# Mutating a nanobody against a helix-turn-helix protein

The target is a helix-turn-helix family protein, annotated as from Carnobacterium maltaromaticum LMA28.

Target sequence: MGGVGTGNREGRTVTSEPTLENVRMGDDSKWVPQRVTEADVEIGQALAAARERAGMQVREAAEASGIDKSVVTRIELGQRPCRVAELAALADAYGVDRVALFHAATAEI

Starting nanobody: QWQLVESGGGLVQAGGSLRLSCTASGFTVSGRYMGWYRQTAGNEREWVAFIRYDDRINYADSVKGRFTISRDNAKNTVYLQMNSLKPEDTAVYYCATPSTEDRYDVFGELYWGQGTPVTVSS

Here is the predicted structure of the unmutated complex.
Amino acid sequence: MGGVGTGNREGRTVTSEPTLENVRMGDDSKWVPQRVTEADVEIGQALAAARERAGMQVREAAEASGIDKSVVTRIELGQRPCRVAELAALADAYGVDRVALFHAATAEI
Amino acid sequence: QWQLVESGGGLVQAGGSLRLSCTASGFTVSGRYMGWYRQTAGNEREWVAFIRYDDRINYADSVKGRFTISRDNAKNTVYLQMNSLKPEDTAVYYCATPSTEDRYDVFGELYWGQGTPVTVSS
Repeated sequence: MGGVGTGNREGRTVTSEPTLENVRMGDDSKWVPQRVTEADVEIGQALAAARERAGMQVREAAEASGIDKSVVTRIELGQRPCRVAELAALADAYGVDRVALFHAATAEI
Repeated sequence: QWQLVESGGGLVQAGGSLRLSCTASGFTVSGRYMGWYRQTAGNEREWVAFIRYDDRINYADSVKGRFTISRDNAKNTVYLQMNSLKPEDTAVYYCATPSTEDRYDVFGELYWGQGTPVTVSS
């Protein structure tokens, strides 16, 4: 059923789409959600552990990093990918070395 | 035998100042993460300030501009200078540091002092 009226089908692959964040694609009026993966879940869990080790609540992590509280929460839950700049800001906020946090956050992926 | 001993707490009027001390034994405070935290009854401990292994400093928004963290390596002591105190600063204040010398161990447990109580009366 290629979409009855609108047919299509396109992308009607048997694979289901994962939950994605929106990103801008070449056509400036069109957005494509970002993908999140199992790696993002593992990274988020490690970042939550690092925050707890720093003795910080999510609100405090957000204040110290300059990242919005809801974004910190979604990153930790694996619902949004952590950008490299955000990882660096979180390392600084937790008082740990940036390379060490990157290594710890990616150790299980 | 590691030990962290906080001191300098007490009763102070709103608008006043206190300086807390955290003296370490069994390890040196130089070149390591040292943090101040506080806790009120029935609540989770909250972060107040830290000084990193590289001497970079940060503060919780609620104390920024009023509190200053510093360390004196000769006395093996970290300080929290608290100015313009408010009743909401009333808490038990703790210092803490990672329980390992390895600053790359980002999951290492914090080692805590016993705490020093601060009461700010209105």

Every structure and binding outcome here is a computed prediction, not a measurement.

## Round 1: F107W and L110D

The predicted effect of F107W and L110D on binding, judged against the parent sequence (the best design so far), is a large reduction. In the binder's CDR3 loop, F107 lies against the target's helical A46, A49, A50 and A104, while L110 touches target R53. Small alanine side chains offer a natural bed for a nonpolar ring. The mutant cannot be placed reliably, so we can only suspect that tryptophan is too bulky or aspartate too polar. The parent stays.

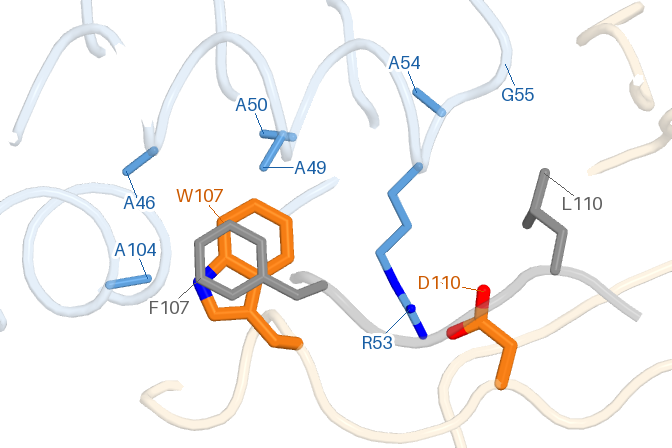
F107W and L110D (old side chains gray, new orange) are shown with target residues (blue) including A46, A50, R53 and A104. Each close-up shows one of several predicted models, with close polar atoms joined by dashes; the text follows the consensus of the predictions, so the two can differ.

## Round 2: Y104F and F107H

The binder with Y104F and F107H is expected to bind far less avidly than the parent, and is dropped. Binder Y104 originally rests against target D97 and A100, but the mutant's contacts are uncertain. Histidine may be too polar for the alanine patch, or the missing tyrosine hydroxyl may matter.

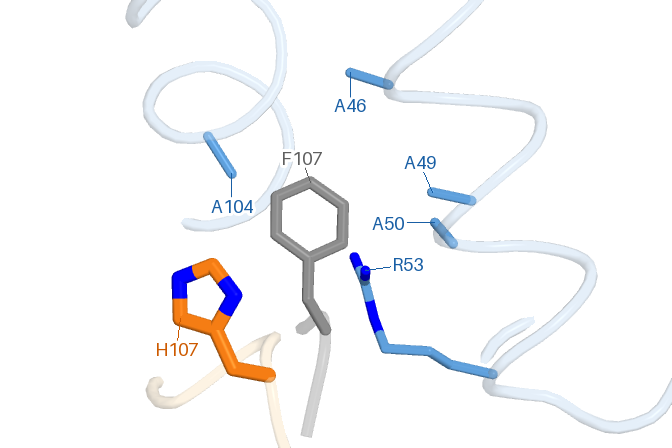
F107H is shown with target A46, A49, A50, R53 and A104.

## Round 3: R52K and G108E

If the binder undergoes R52K and G108E, its complex is predicted to form less readily. In CDR2, lysine preserves arginine's salt bridge to target D92 and contact with target G95. Binder position 108 only grazes target R53 either way, while binder P98 loses its packing there. Replacing a flexible glycine might shift CDR3, but the cause is unclear. Neither mutation is kept.

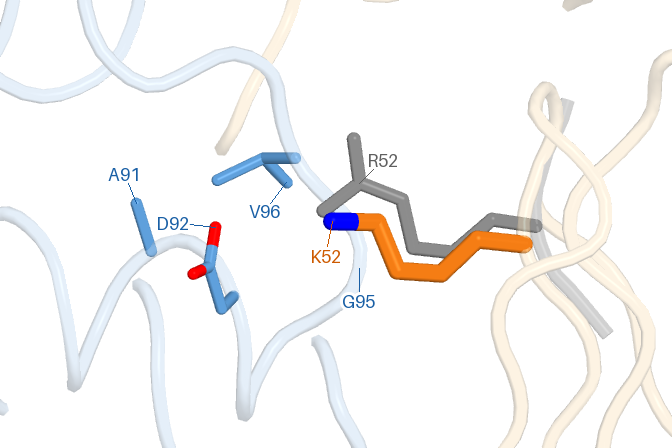
R52K is shown with target A91, D92, G95 and V96.

## Round 4: V106P and F107Y

The modelled effect of V106P and F107Y is a reduction in binding, so the parent stands. Binder V106 sits against the target's hydrophobic V96, A100 and L101. Proline trades target A100 for A104 and adds a backbone hydrogen bond to target R53, from which binder P98 again slips. Y107 retains the alanine patch, so proline's rigid backbone is a plausible, though unisolated, cause.

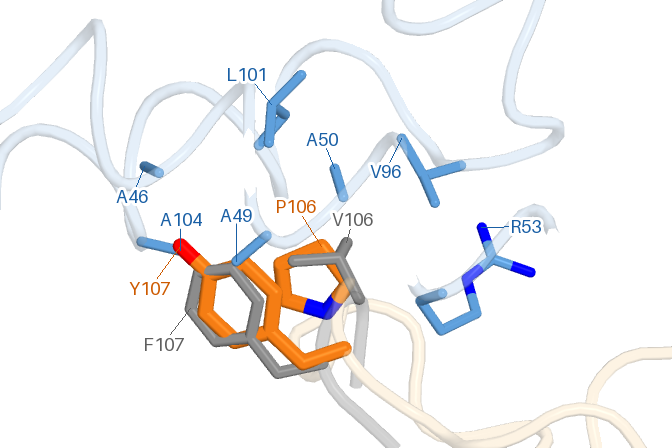
V106P and F107Y are shown with target residues including A50, R53, V96 and L101.

## Round 5: V106I and G108D

With V106I and G108D, the binder is predicted to bind far less avidly than the parent. Isoleucine keeps valine's partners and reaches target A104, both new residues make backbone hydrogen bonds to target R53, and binder F50 gains target Y94. These added contacts do not explain the loss. The pair is discarded.

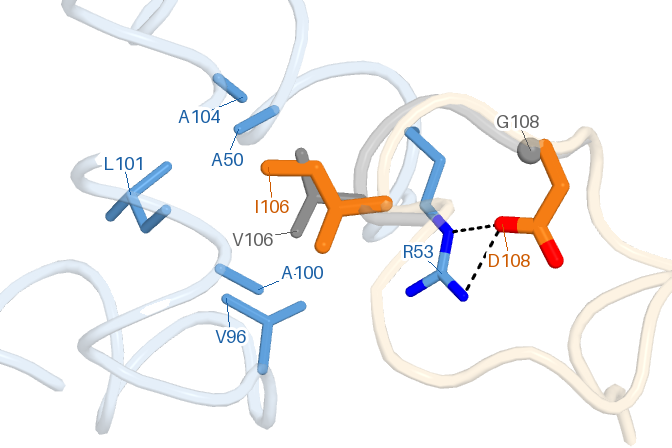
V106I and G108D are shown with target residues including R53, V96, A100 and L101.

## Round 6: R52N and D102N

If the binder undergoes R52N and D102N, its complex is expected to form more readily. N52 gives up the salt bridge to target D92 and hydrogen-bonds to the backbone of target G95, a loop glycine with no side chain to obstruct a short amide. A close approach of positive charges, binder R56 and target R98, also disappears. Either change may help. Binder position 102 has no steady contact before or after, though its lost charge could matter. Both mutations enter the parent sequence.

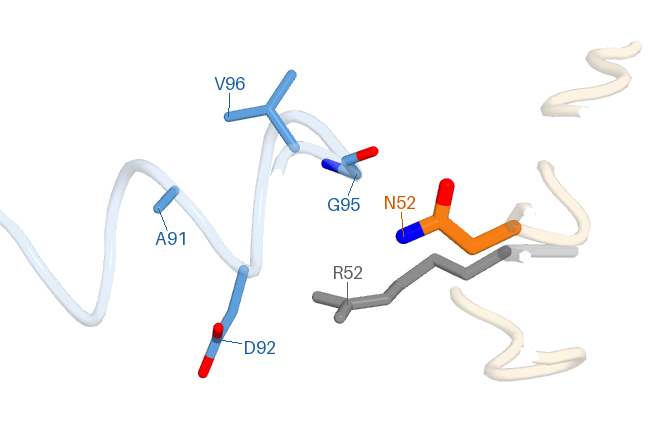
R52N is shown with target A91, D92, G95 and V96.

## Round 7: Y53K and L110E

Judged against the new parent, the computed effect of Y53K and L110E is a large reduction in binding. Binder Y53 only brushes target G95, V96 and D97, as L110 now does target R53, A54 and G55. No dependable bound structure emerges, so these light contacts leave the result unexplained. Neither new charge is retained.

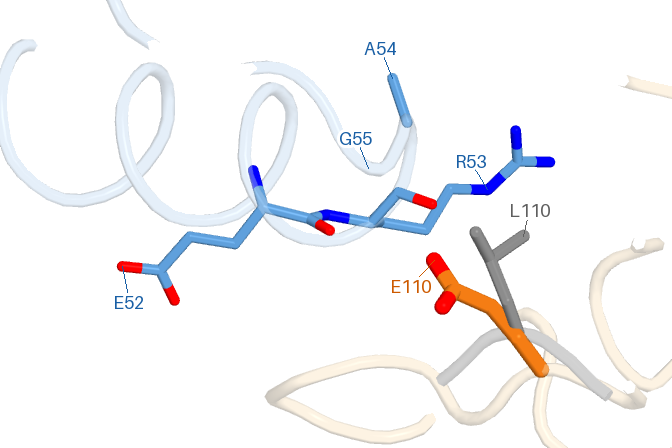
L110E, overlaid on the parent's pose, is shown with target E52, R53, A54 and G55.

## Round 8: F50M and L110F

The binder with F50M and L110F is expected to bind less avidly than the parent, which stays. Binder F50 covers target M56, A93 and G95, whereas methionine scarcely reaches target D92 and A93. F110 gains packing against target R53 and A54, but binder E46 loses a salt bridge to target R59, and binder R56 again nears target R98. Losses around the missing ring may outweigh the gains.

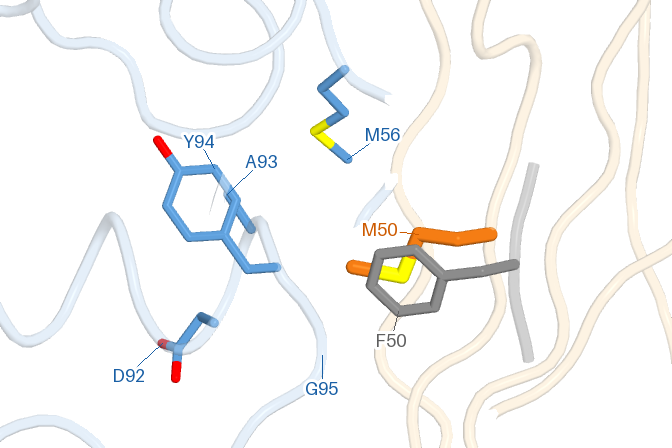
F50M is shown with target M56, D92, A93, Y94 and G95.

## Round 9: N52R and Y53L

If the binder undergoes N52R and Y53L, its complex is predicted to form far less readily. The reversion removes the amide bonded to target G95, and leucine replaces a ring skimming the same loop. The mutant has no reliable placement. Since the starting binder docks with R52, suspicion falls partly on Y53L. Both are dropped.

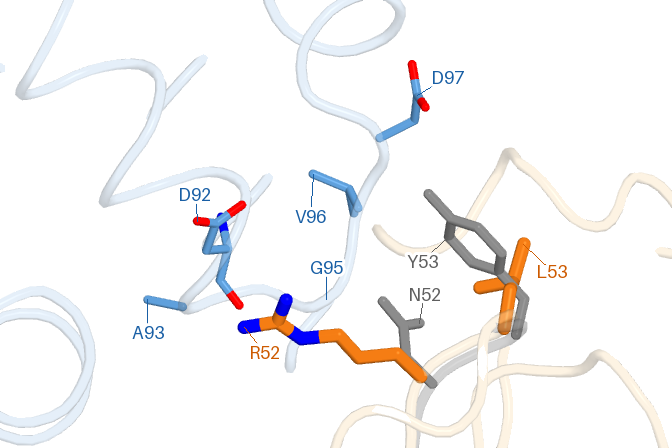
N52R and Y53L, overlaid on the parent's pose, are shown with target residues including D92, G95 and D97.

## Round 10: Y33E and F50W

The predicted effect of Y33E and F50W is a large reduction in binding, leaving the parent unchanged. Binder Y33, in CDR1, and F50 both lean on target G95. The mutant's position is uncertain, but glutamate may suit this packing role poorly, and tryptophan may crowd the site.

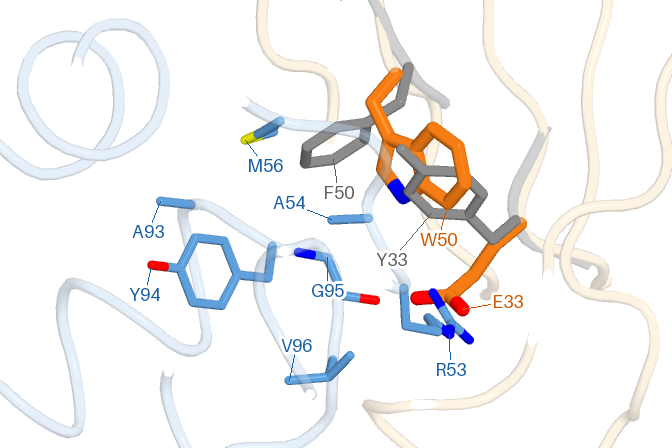
Y33E and F50W, overlaid on the parent's pose, are shown with target residues including M56, A93 and G95.

## Round 11: P98R and G108A

The binder with P98R and G108A is predicted to bind far more avidly than the parent. In CDR3, P98 simply rests against target R53. Arginine instead hydrogen-bonds to the backbones of target R53 and Y94 and lies against target A54. These residues sit at helix ends, where free carbonyl oxygens can suit a positive hydrogen-bond donor.

Binder N58 and F107 also gain hydrogen bonds, to target A64 and R53 respectively. A108, like the glycine, hardly meets target R53, so arginine looks the likelier contributor, although it is not tested alone. Both mutations join the parent sequence.

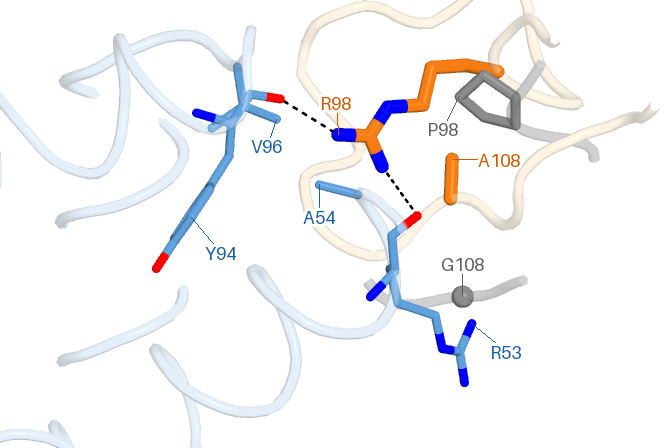
P98R and G108A are shown with target R53, A54, Y94 and V96.

## Round 12: R103K and V106T

If this parent undergoes R103K and V106T, its complex is expected to form less readily. K103 loses arginine's faint contact with target D97. T106 keeps target V96 and L101 but loses A100, and binder R98 stops packing against target A54. Threonine replaces a valine methyl with a hydroxyl, probably a poor match for this hydrophobic patch. Neither is kept.

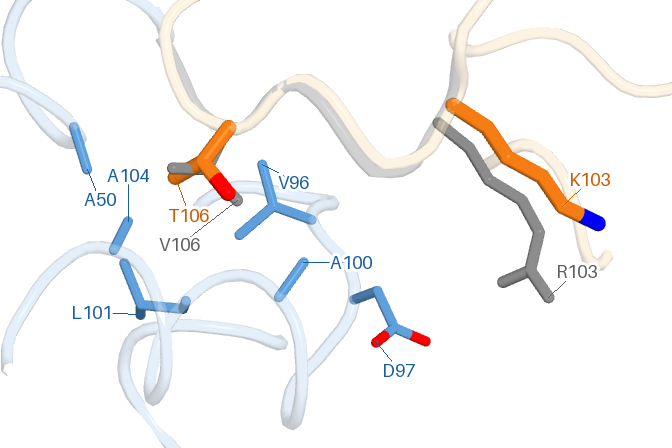
R103K and V106T are shown with target residues including V96, D97, A100 and L101.

## Round 13: R98M and F107Y

The modelled effect of R98M and F107Y is a large reduction in binding, so the parent stands. Methionine's side chain cannot donate arginine's hydrogen bonds and merely grazes target Y94. Y107 largely leaves the alanine patch, and binder N52 loses its bond to target G95. Removing the arginine anchor may loosen the wider interface.

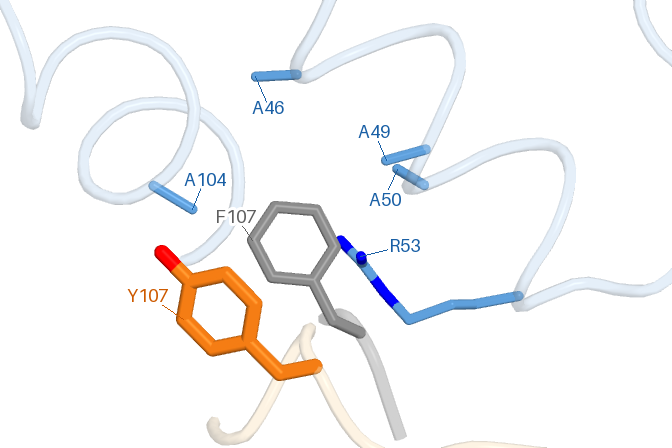
F107Y is shown with target A46, A49, A50, R53 and A104.

## Round 14: R56K and F107Y

The binder with R56K and F107Y is expected to bind about as avidly as the parent, which is retained. K56 loses arginine's packing and hydrogen bond with target D92, while Y107 keeps all of phenylalanine's contacts. Unless opposing effects cancel, both mutations are tolerated, which points toward R98M as the main problem in round 13.

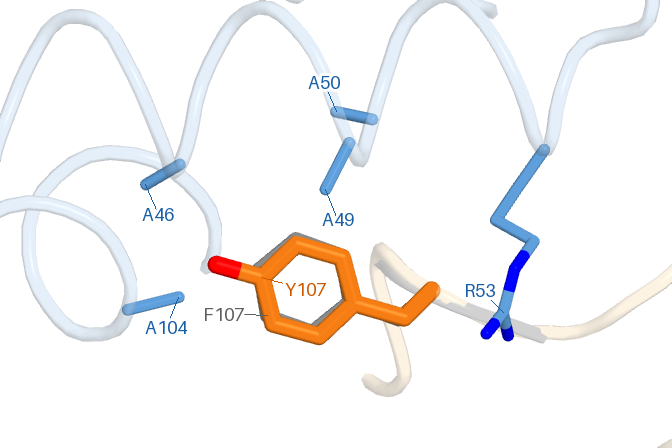
F107Y is shown beside target A46, A49, A50, R53 and A104.

## Round 15: F50L and Y104V

If the binder undergoes F50L and Y104V, its complex is predicted to form less readily. L50 keeps target A93 but loses M56, and V104 keeps target A100 but loses D97. Binder N52 switches its hydrogen bond from target G95 to D92. The smaller side chains seem unable to span what the rings cover, and both are discarded.

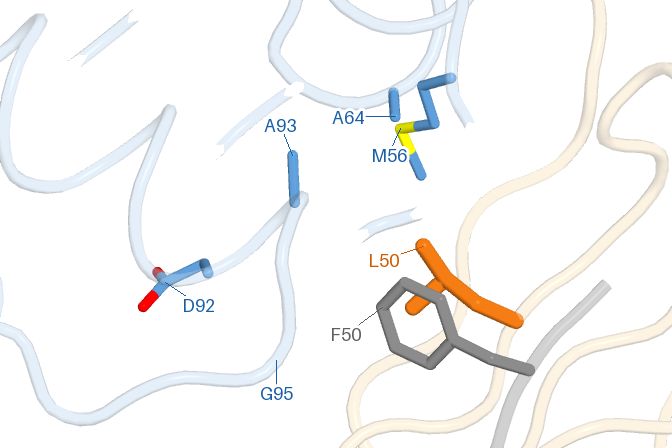
F50L is shown with target M56, A64, D92, A93 and G95.

## Round 16: Y104I and L110W

The computed effect of Y104I and L110W is a large reduction in binding. I104 loses target D97 and scarcely reaches A100. Where L110 rests on target A54, tryptophan adds packing and a hydrogen bond with target R53. However, binder Y37, E46 and F50 lose contacts with target G55, R59 and M56 respectively, suggesting that the binder shifts. The parent stays.

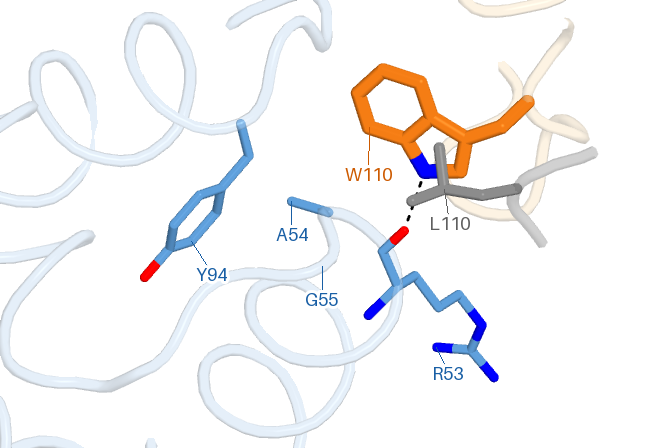
L110W is shown with target R53, A54, G55 and Y94.

## The final design: R52N, P98R, D102N and G108A

The best design comes from round 11 and is predicted to bind far better than the start, with a confidently modelled interface.

Final sequence: QWQLVESGGGLVQAGGSLRLSCTASGFTVSGRYMGWYRQTAGNEREWVAFINYDDRINYADSVKGRFTISRDNAKNTVYLQMNSLKPEDTAVYYCATRSTENRYDVFAELYWGQGTPVTVSS

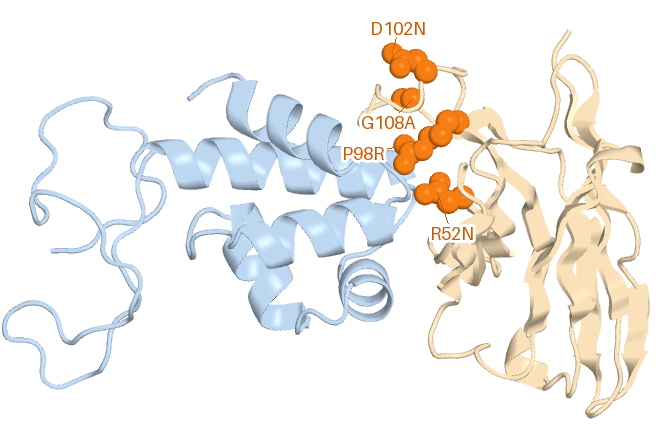
The final complex shows the target in pale blue and the binder in pale orange, with the mutated side chains as orange spheres.

## What this target wants

The predictions favor hydrophobic packing combined with hydrogen bonds to the target's backbone. In the binder's CDR3, that means arginine at 98 for the helix ends, tyrosine at 104, valine at 106 for target V96, A100 and L101, and phenylalanine or possibly tyrosine at 107 for the alanine patch. In CDR2, they favor phenylalanine at 50 across target M56 and A93, and asparagine at 52 beside target G95. Binder framework residues Y37, E46 and W47 also form the interface, though none is varied.

The predictions disfavor designs that replace the binder's aromatics at 33, 50, 53 or 104, put histidine or tryptophan at 107, add acids at 108 or 110, or enlarge L110. Because mutations come in pairs, each preference is an inference, and extra contacts alone do not promise better predicted binding.